# Fitting a nanobody to a helix and strand edge of Era

An exposed strand edge beside a helix poses a mixed chemical problem. A binder has to negotiate backbone groups, hydrophobic side chains and flexible charged residues at close quarters, while paying for the water it displaces. Here that surface belongs to the G domain of the GTPase Era from Coxiella burnetii.

Target sequence: YCGYAAIIGRPNVGKSTLLNQLLEQKISITSRKPQTTRYQILGVKTFKDIQVIYVDTPGLHAGTERTINRYMNRTARGALRDVDAIVFVIEPHWESQDAWVLDNLKEIETPVFLVINKVDKIKNRAELLPLIEKVSSLYAFQKITPLSAKTGDQVGTLEQAVHQLMPE

Starting nanobody: QLQLVESGGGLVQAGGSMRLSCAASGTLSILWMGWHRQAPGKQRELVARIIGGSTLYDDSVKGRFTISRDNTKNTVYLQMNSLKVEDTAVYYCAALALLSSGSFTFEQYWGQGTQVTVSS

Here is the predicted structure of the unmutated complex.
């Protein structure tokens, strides 16, 4: 099994911290999947017979220049159609830049996992219900997973979900 | 864990009406239920969703389709009025349900789909 997973989200939601947690386990450089020019490979993780190629989609979160954003967003949307899974990372609140990222997921059939990062300071996870109800009304996420990339809490739950989407 | 069973599809003439039903069974708590559709050669698209008492509709069906939920039967309905040939598709029931209270993870579930055919 081998496939691609894109990690997306606005700046400072903890994408790099999450990626480091995912990659600090076993890493294999060998991959038979063809590379594309649409995205940058961030790392490859191998677990048993499953290989996940984590990629970045440059420009997806750059929503400040109208002309540049339109062009970059079209290229990024093409890359999102080519991956097997999309990991969309937010904080425990919804901001206007999160809405900009979400606009690039409309009309894309690739499964999207919503990750609510930085929940290590939330005492009762039920406090997230208003956010989860809001974001699920905006998009049909395949899975919504609160986690802490900082502590590693529930990162394994996300990784298992990504593994289930990797093709043969 | 969660099973969704659609019913009510079939053949209807343009301008007609049809009602779809989706019954949910299982032990999971459901956050929302809704309907998607897939026309031949097209991608699956959202039609309507209900979360609690709030509804969301795709612009192409707004004013013609009505989603409702009967919580006593754990069933969602899609009333489709003023049907057009463009509404021809397989209609899928979908739900978002709590998978694990410990991780607080939610997962989306799909029904098998029901064919709706609108003839001119």
């Amino acid at each position: 099994y081998c496939g691609y997973a894109a990690i997306i989200g606005r700046p400072n939601v903890g994408k790099s911290t999450l990626l480091n947690q995912l990659l600090e386990q076993k890493i294999s450089i060998t991959s038979r999947k063809p590379q594309t020019t649409r995205y940058q490979i961030l790392g490859v993780k191998t677990f048993k017979d499953i290989q996940v190629i984590y990629v970045d989609t440059p420009g997806l979160h750059a929503g400040t220049e109208r002309t540049i954003n339109r062009y970059m967003n079209r290229t990024a949307r093409g890359a999102l159609r080519d991956v097997d899974a999309i990991v969309f990372v937010i904080e425990p609140h919804w901001e206007s830049q999160d809405a900009w990222v979400l606009d690039n997921l409309k009309e894309i059939e690739t499964p999207v996992f919503l990750v609510i990062n930085k929940v290590d300071k939330i005492k009762n996870r039920a406090e997230l219900l208003p956010l989860i109800e809001k974001v699920s009304s905006l998009y049909a996420f395949q899975k919504i997973t609160p986690l802490s990339a900082k502590t590693g809490d529930q990162v394994g739950t996300l990784e298992q979900a990504v593994h289930q989407l990797m093709p043969e | 864990q969660l099973q969704l069973v659609e019913s009510g599809g079939g053949l209807v003439q343009a301008g007609g009406s049809m009602r779809l039903s989706c019954a949910a069974s299982g032990t999971l708590s459901i956050l929302w239920m809704g309907w998607h559709r897939q026309a031949p050669g097209k991608q699956r698209e959202l039609v309507a969703r209900i979360i609690g008492g709030s509804t969301l509709y795709d612009d192409s069906v707004k004013g013609r389709f009505t989603i409702s939920r009967d919580n006593t039967k754990n069933t969602v309905y899609l009333q489709m009025n003023s049907l057009k040939v463009e509404d021809t598709a397989v209609y899928y029931c979908a739900a978002l349900a709590l998978l694990s209270s410990g991780s607080f993870t939610f997962e989306q579930y799909w029904g098998q789909g029901t064919q709706v055919t609108v003839s001119s």

All structures and effects below come from computational prediction of the interface, not from measurement. Each mutant is built from and compared with the parent, meaning the best design so far. Substitutions are always in the binder.

## 1. Thr105→Ile and Gln108→Val

In CDR3, Thr105 rests against target Lys143, and Gln108 makes a backbone-to-backbone hydrogen bond with target Gln142. The pair is predicted to weaken binding. Ile105 adds contact with target Thr145, but Val108 loses the hydrogen bond and binder Phe104 gives up much of its packing. Looser pairing with the strand may be the cause.

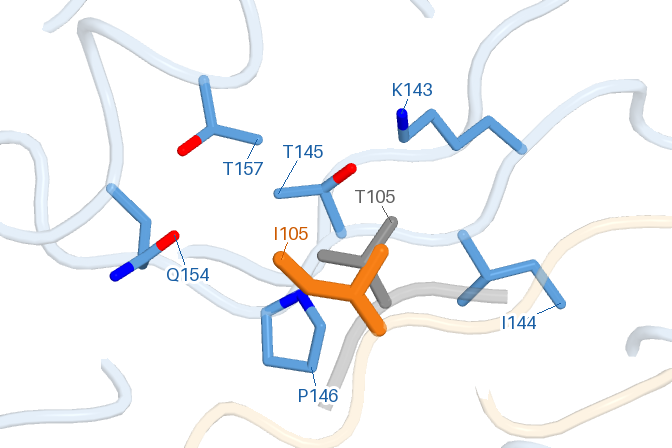
Thr105→Ile near target Lys143 and Thr145, with the old side chain gray, the new one orange and target residues blue. Throughout, dashed lines are the polar contacts of just the one model drawn; the discussion ignores those that don't recur across predictions.

## 2. Ser54→Arg and Glu107→Asp

Ser54 in CDR2 has no lasting target contact, while Glu107 in CDR3 lies along target Lys143 and forms a salt bridge with it. This mutant is predicted to destabilize the complex. Arg54 finds no partner. Asp107 keeps the bridge, but binder Arg49 and Gln108 lose hydrogen bonds to the target backbone, suggesting a shift in seating.

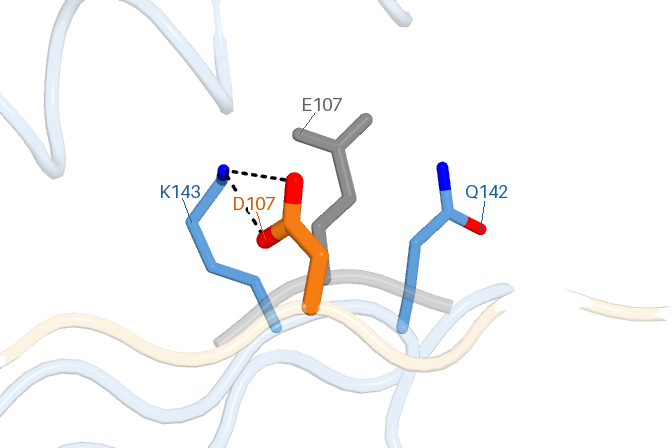
Glu107→Asp beside target Gln142 and Lys143.

## 3. Leu96→Gln, Phe104→Glu and Phe106→Asn

Within CDR3, Leu96 only grazes the target, whereas Phe104 covers target Arg125, Ala126, Leu129, Ile132 and Pro146. Phe106 meets target Leu129 and Ile132 and pairs its backbone with target Ile144. The combination is predicted to be severely damaging. No reliable binding arrangement emerges, plausibly because polar groups are costly to bury against this hydrophobic patch.

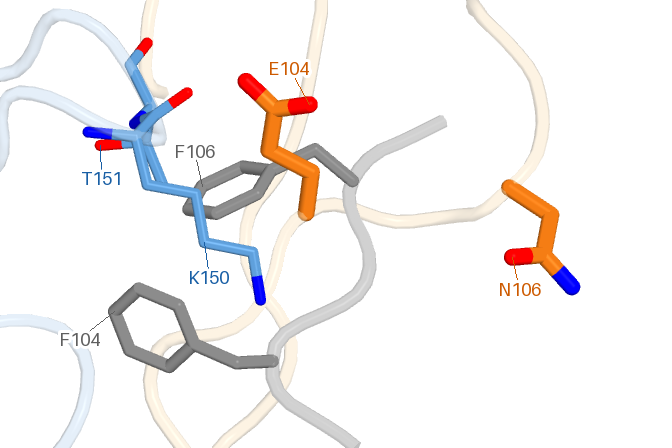
Phe104→Glu and Phe106→Asn near target Lys150 and Thr151, with the parent superposed on the mutant.

## 4. Glu107→Asp

Glu107, the partner of target Lys143, is now shortened on its own. Binding is predicted to weaken. The salt bridge survives, but packing against the lysine disappears, so in this parent glutamate's extra methylene seems to contribute something beyond charge.

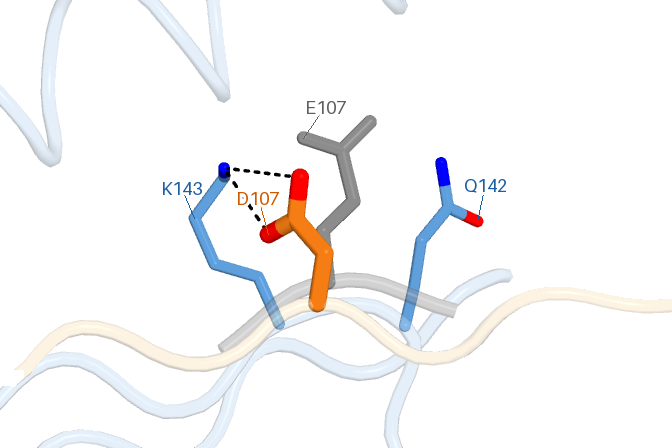
Glu107→Asp with target Gln142 and Lys143.

## 5. Phe106→Leu

Phe106 links the target's helix, at Leu129 and Ile132, with its strand, at Ile144. Leucine here is predicted to weaken binding sharply. The nanobody can no longer be placed with confidence. Perhaps the rest of this parent's interface cannot compensate for a smaller side chain.

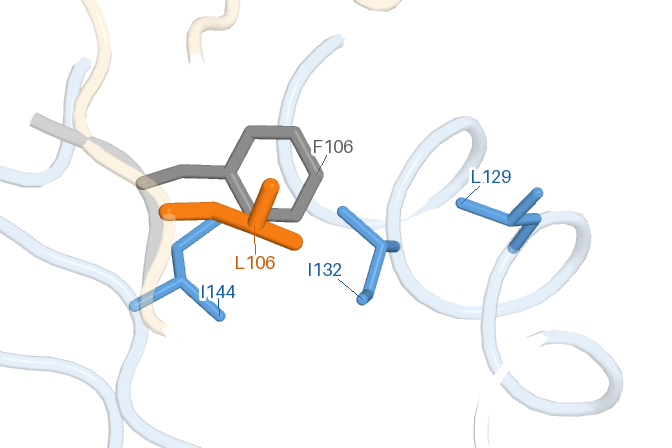
Phe106→Leu among target Leu129, Ile132 and Ile144.

## 6. Thr105→Ile, Phe106→Leu and Glu107→Asp

Thr105 and Glu107 both touch target Lys143, while Phe106 between them faces the helix. Together the substitutions are predicted to destabilize the complex greatly. There are no trustworthy contacts to read, but the neighboring changes evidently do not rescue Phe106→Leu.

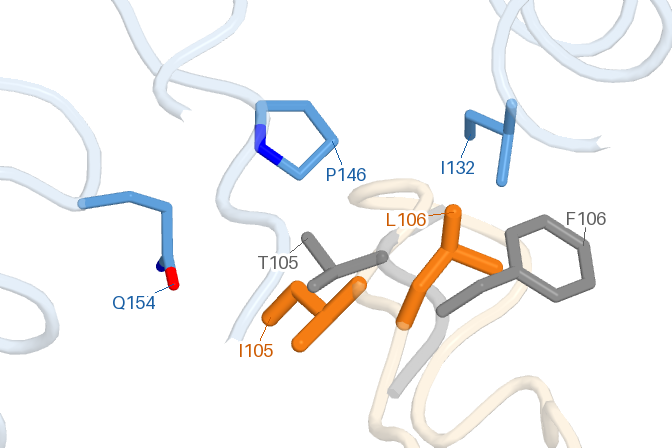
Phe106→Leu and Thr105→Ile near target Ile132, Pro146 and Gln154, with the parent superposed on the mutant.

## 7. Ile51→His, Leu99→Ile and Ser103→His

Ile51 in CDR2 contacts target Ser137. In CDR3, Leu99 brushes target Lys143 and Ser103 touches target Gln154. The set is predicted to be tolerated, with no gain, so the parent stays. His51 and His103 hydrogen-bond to target Glu133 and Gln154 respectively, while Ile99 remains peripheral. Desolvation and reduced packing by binder Phe104 may cancel the new bonds.

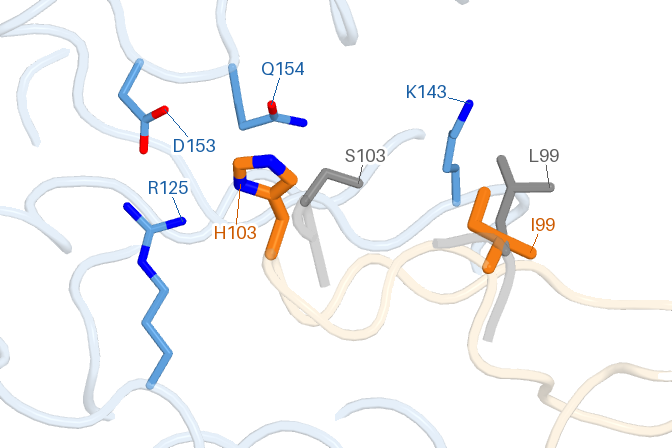
Ser103→His and Leu99→Ile near target Arg125, Lys143 and Gln154.

## 8. Ser103→Gly, Phe104→Gly and Gln108→Leu

Ser103 touches target Gln154, Phe104 lies across the helix, and Gln108 pairs with target Gln142. Predicted binding is essentially unchanged, and the parent is retained. The glycines make little contact, but Leu108 keeps the backbone bond and binder Thr105 gains a hydrogen bond to target Thr145. The phenyl ring may be worth less than its broad contact suggests, or the other changes may compensate.

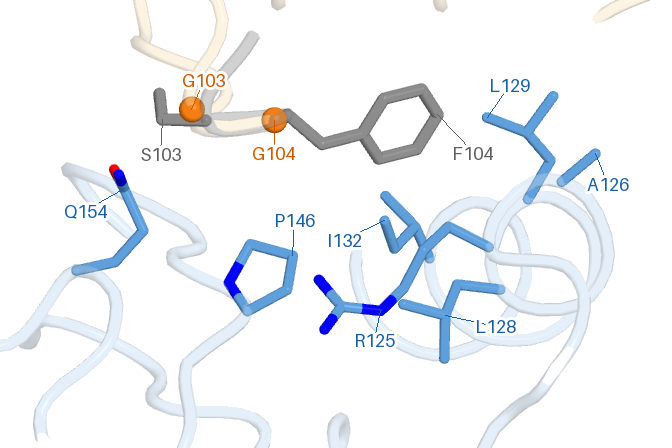
Phe104→Gly and Ser103→Gly opposite target Arg125, Leu129, Pro146 and Gln154.

## 9. Phe106→Leu and Gln108→Arg

Phe106 sits against target Leu129 and Ile132, and Gln108 contacts only target Gln142. This pair is predicted to strengthen binding, and the mutant becomes the parent.

Both backbone pairings persist, and Leu106 nestles against target Ile132 and Ile144. Arg108 reaches target Ala140 and hydrogen-bonds to the backbone of target Phe141. Since Phe106→Leu alone is predicted to be so damaging, the rescue points to arginine, whose long side chain and guanidinium donors probably fasten CDR3 to this target loop.

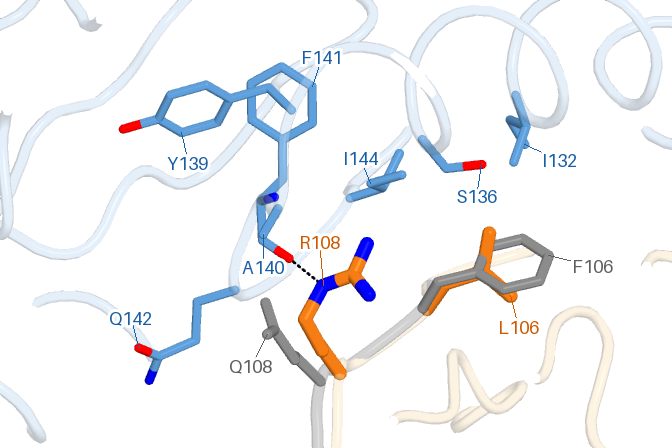
Gln108→Arg and Phe106→Leu with target Ile132, Ala140, Phe141, Gln142 and Ile144.

## 10. Thr105→Gln, Leu106→Gln and Arg108→Glu

Thr105 contacts target Lys143, Leu106 meets the target isoleucines, and Arg108 holds the adjoining loop. A large weakening of binding is predicted, with no dependable docked structure. Glutamine at 106 probably suits the hydrophobic surface poorly, and a glutamate side chain cannot donate arginine's hydrogen bond.

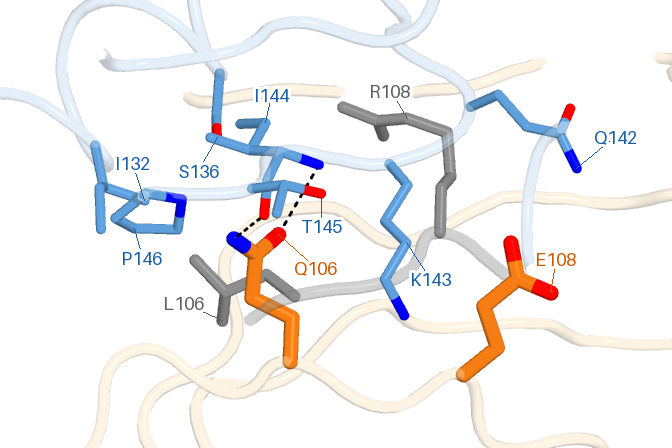
Leu106→Gln and Arg108→Glu near target Ile132, Gln142 and Ile144.

## 11. Ile51→Tyr and Leu106→Tyr

In this parent, Ile51 touches target Glu133, and Leu106 touches target Ile132 and Ile144. The tyrosines are predicted to be tolerated but are not carried forward. Tyr51 stays on Glu133, while Tyr106 keeps the backbone pairing and contacts target Leu129 and Ile132. Its ring apparently serves much as the original phenylalanine does.

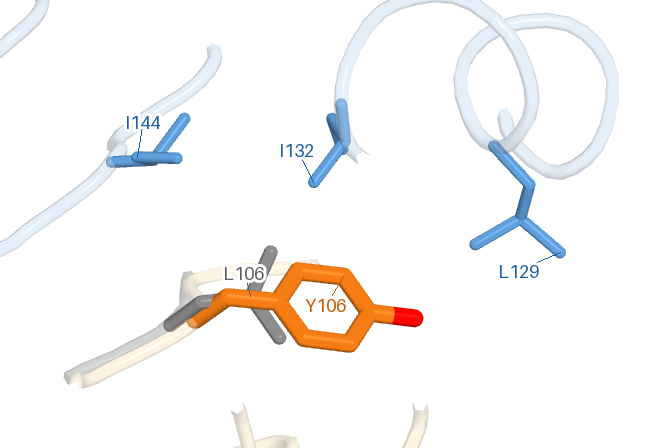
Leu106→Tyr among target Leu129, Ile132 and Ile144.

## 12. Ile51→Val, Leu106→Asp and Glu107→Trp

These positions contact target Glu133, the isoleucine pair and Lys143, respectively. The mutant is predicted to be highly damaging, and its placement is uncertain. Burying a carboxylate at 106 and removing the salt bridge at 107 are both plausible causes.

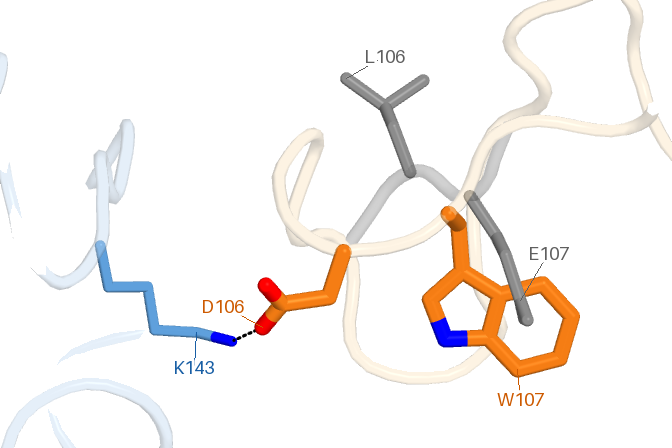
Leu106→Asp and Glu107→Trp near target Lys143, with the parent superposed on the mutant.

## 13. Arg49→Lys

Arg49 in CDR2 hydrogen-bonds to target Ser137 at the end of the helix. Lysine is predicted to destabilize the complex severely, leaving no well-defined binding mode. Positive charge alone seems insufficient: arginine's reach or spread of hydrogen-bond donors may matter.

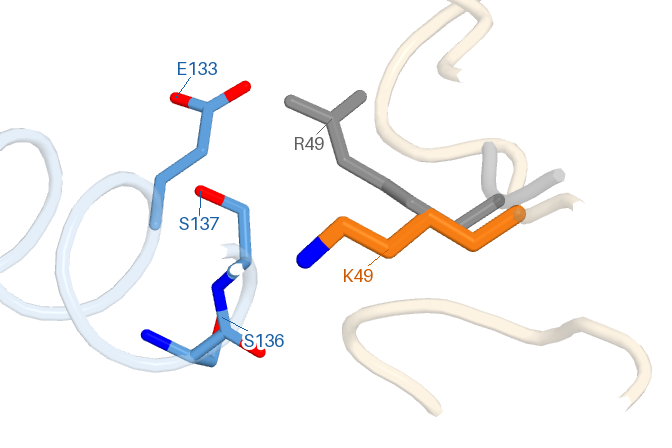
Arg49→Lys beside target Glu133, Ser136 and Ser137.

## 14. Leu31→Tyr, Ile51→Phe and Ser103→Thr

Leu31 in CDR1 touches target Leu129, Ile51 touches target Glu133, and Ser103 hydrogen-bonds to target Arg125 and Gln154. The substitutions are predicted to weaken binding greatly. The modelled arrangement is too uncertain to explain why. Rings at 51 are tolerated in other mutants, which casts some suspicion on the other two changes.

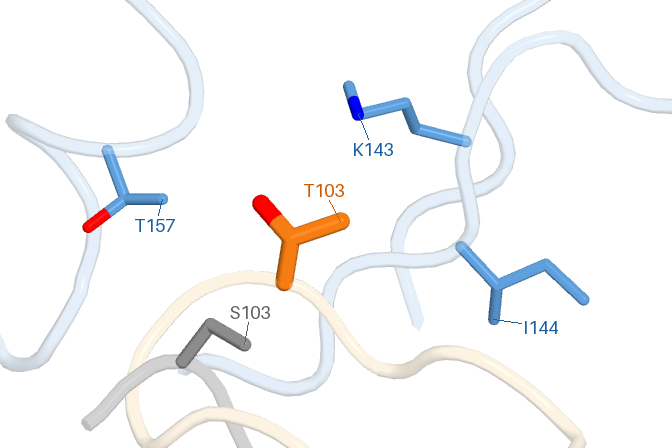
Ser103→Thr near target Lys143, Ile144 and Thr157, with the parent superposed on the mutant.

## 15. Leu99→Glu, Ser103→Asp and Phe104→Leu

Leu99 skims target Lys143, Ser103 bonds to target Arg125 and Gln154, and Phe104 covers the helix. The trio is predicted to be damaging. Glu99 gains a salt bridge to Lys143 and Leu104 reaches target Leu128, but Asp103 loses the backbone bond to Arg125 and binder Thr105 leaves Lys143. The added charges may disturb more than they contribute.

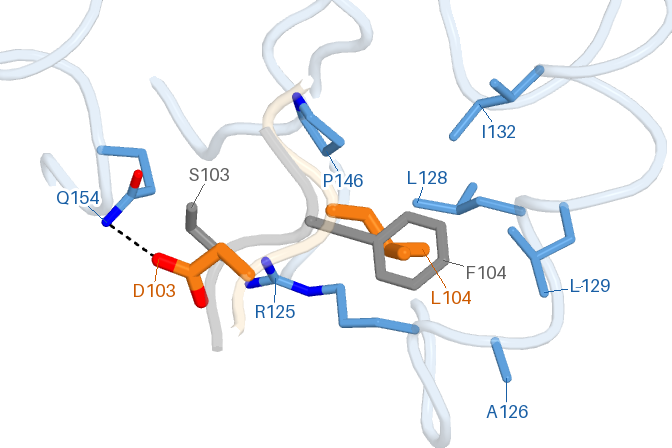
Phe104→Leu and Ser103→Asp with target Arg125, Leu128, Leu129 and Gln154.

## 16. Phe104→Leu

Phe104 contacts target Arg125, Ala126, Leu129 and Ile132. By itself, leucine is predicted to stabilize the complex, and it joins the parent. It trades target Ala126 for Leu128, suggesting that a branched aliphatic group fits this helix better than a flat ring. Binder Arg108 also gains a hydrogen bond to the backbone of target Ser136. The previous mutant's loss therefore appears to come from one or both acidic substitutions.

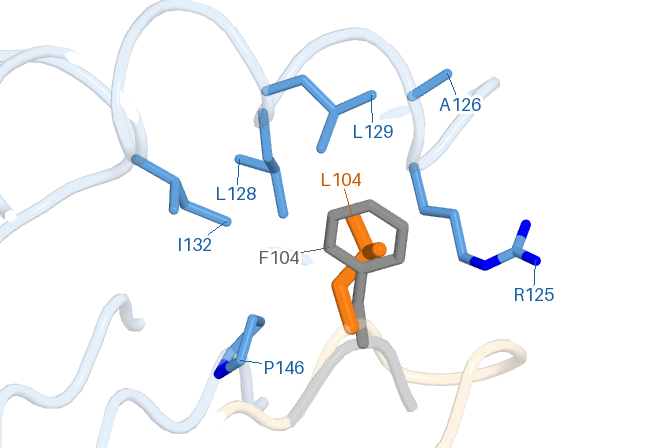
Phe104→Leu against target Arg125, Ala126, Leu128, Leu129 and Ile132.

## 17. Leu106→Ile

Leu106 lies against target Ile132 and Ile144 and pairs with the latter's backbone. Its isomer is predicted to be severely damaging, and no convincing complex forms in the model. Hydrophobicity hardly changes, so shape is the likely issue: branching next to the backbone may crowd the paired strands.

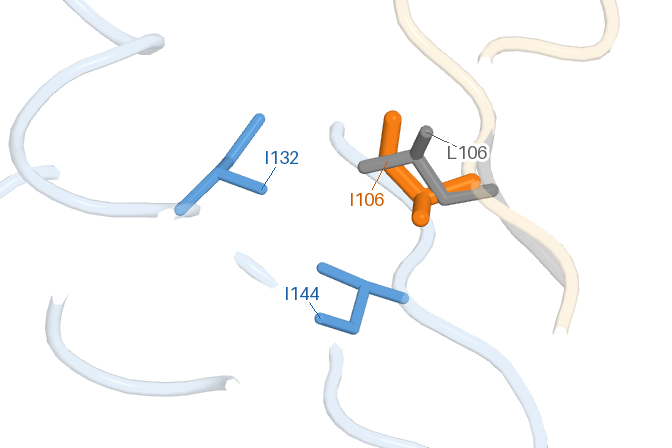
Leu106→Ile beside target Ile132 and Ile144.

## 18. Gly102→Ser, Leu104→Trp and Arg108→Lys

Gly102 in CDR3 just reaches target Arg125, Leu104 sits on the helix, and Arg108 bonds to the backbones of target Ser136, Phe141 and Gln142. Binding is predicted to weaken drastically. With no reliable geometry, the cause is open. Tryptophan may be too bulky, and lysine may not reproduce arginine's hydrogen bonds.

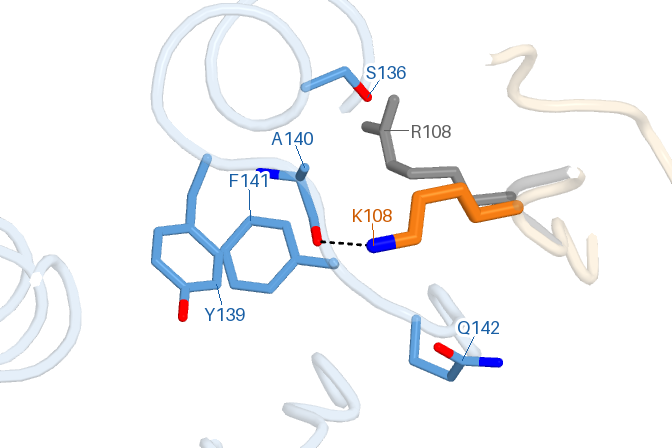
Arg108→Lys near target Ser136, Ala140, Phe141 and Gln142.

## 19. Ser54→Arg, Leu96→Gly and Glu107→Asp

Ser54 has no persistent partner, Leu96 lightly touches target Ile132, Ser136 and Ile144, and Glu107 bridges to target Lys143. The combination is predicted to be slightly advantageous and is kept.

Asp107 retains the bridge, while neither Arg54 nor Gly96 steadily contacts the target. Binder Leu56 now meets target Ser137, and binder Arg49 switches to the backbone of target Ser136. These contacts do not clearly explain the gain. Removing Leu96's side chain might let the loops settle differently, but no mutant isolates it.

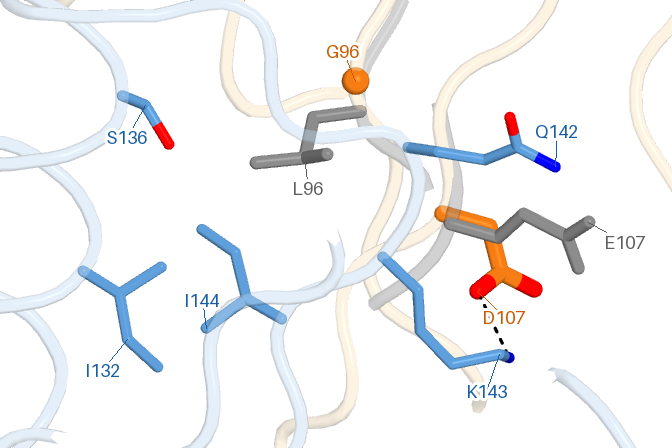
Glu107→Asp and Leu96→Gly with target Ile132, Ser136, Lys143 and Ile144.

## The resulting design

Mutant 19 is the best overall and is predicted to bind far more strongly than the starting nanobody. It carries Ser54→Arg, Leu96→Gly, Phe104→Leu, Phe106→Leu, Glu107→Asp and Gln108→Arg.

Final sequence: QLQLVESGGGLVQAGGSMRLSCAASGTLSILWMGWHRQAPGKQRELVARIIGGRTLYDDSVKGRFTISRDNTKNTVYLQMNSLKVEDTAVYYCAAGALLSSGSLTLDRYWGQGTQVTVSS

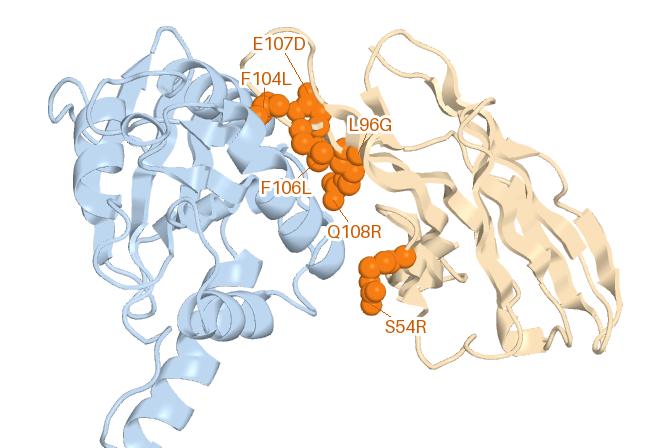
The final complex, with the target pale blue, the binder pale orange and side chains that differ from the start as orange spheres.

## What this target wants

The predictions favor a CDR3 that pairs with the target's strand edge, joining the backbones of binder positions 106 and 108 to target Ile144 and Gln142. Arginine is preferred at 108, where its side chain can also bond to nearby target backbone. Position 106 suits an aromatic residue, or leucine when Arg108 accompanies it. At 104, leucine is favored over phenylalanine against target Arg125, Leu128 and Leu129.

Around that core, the favored designs keep Arg49 near target Ser136 and Ser137, and an acid at 107 facing target Lys143. Glutamate does better there in the only direct comparison, although the final design carries aspartate. Binder position 51 appears more permissive.

The predictions argue most directly against isoleucine at 106 and lysine at 49, conservative as both look. Evidence from combined substitutions also discourages asparagine, glutamine or aspartate at 106, valine, glutamate or lysine at 108, glutamate or tryptophan at 104, and acids placed together at 99 and 103.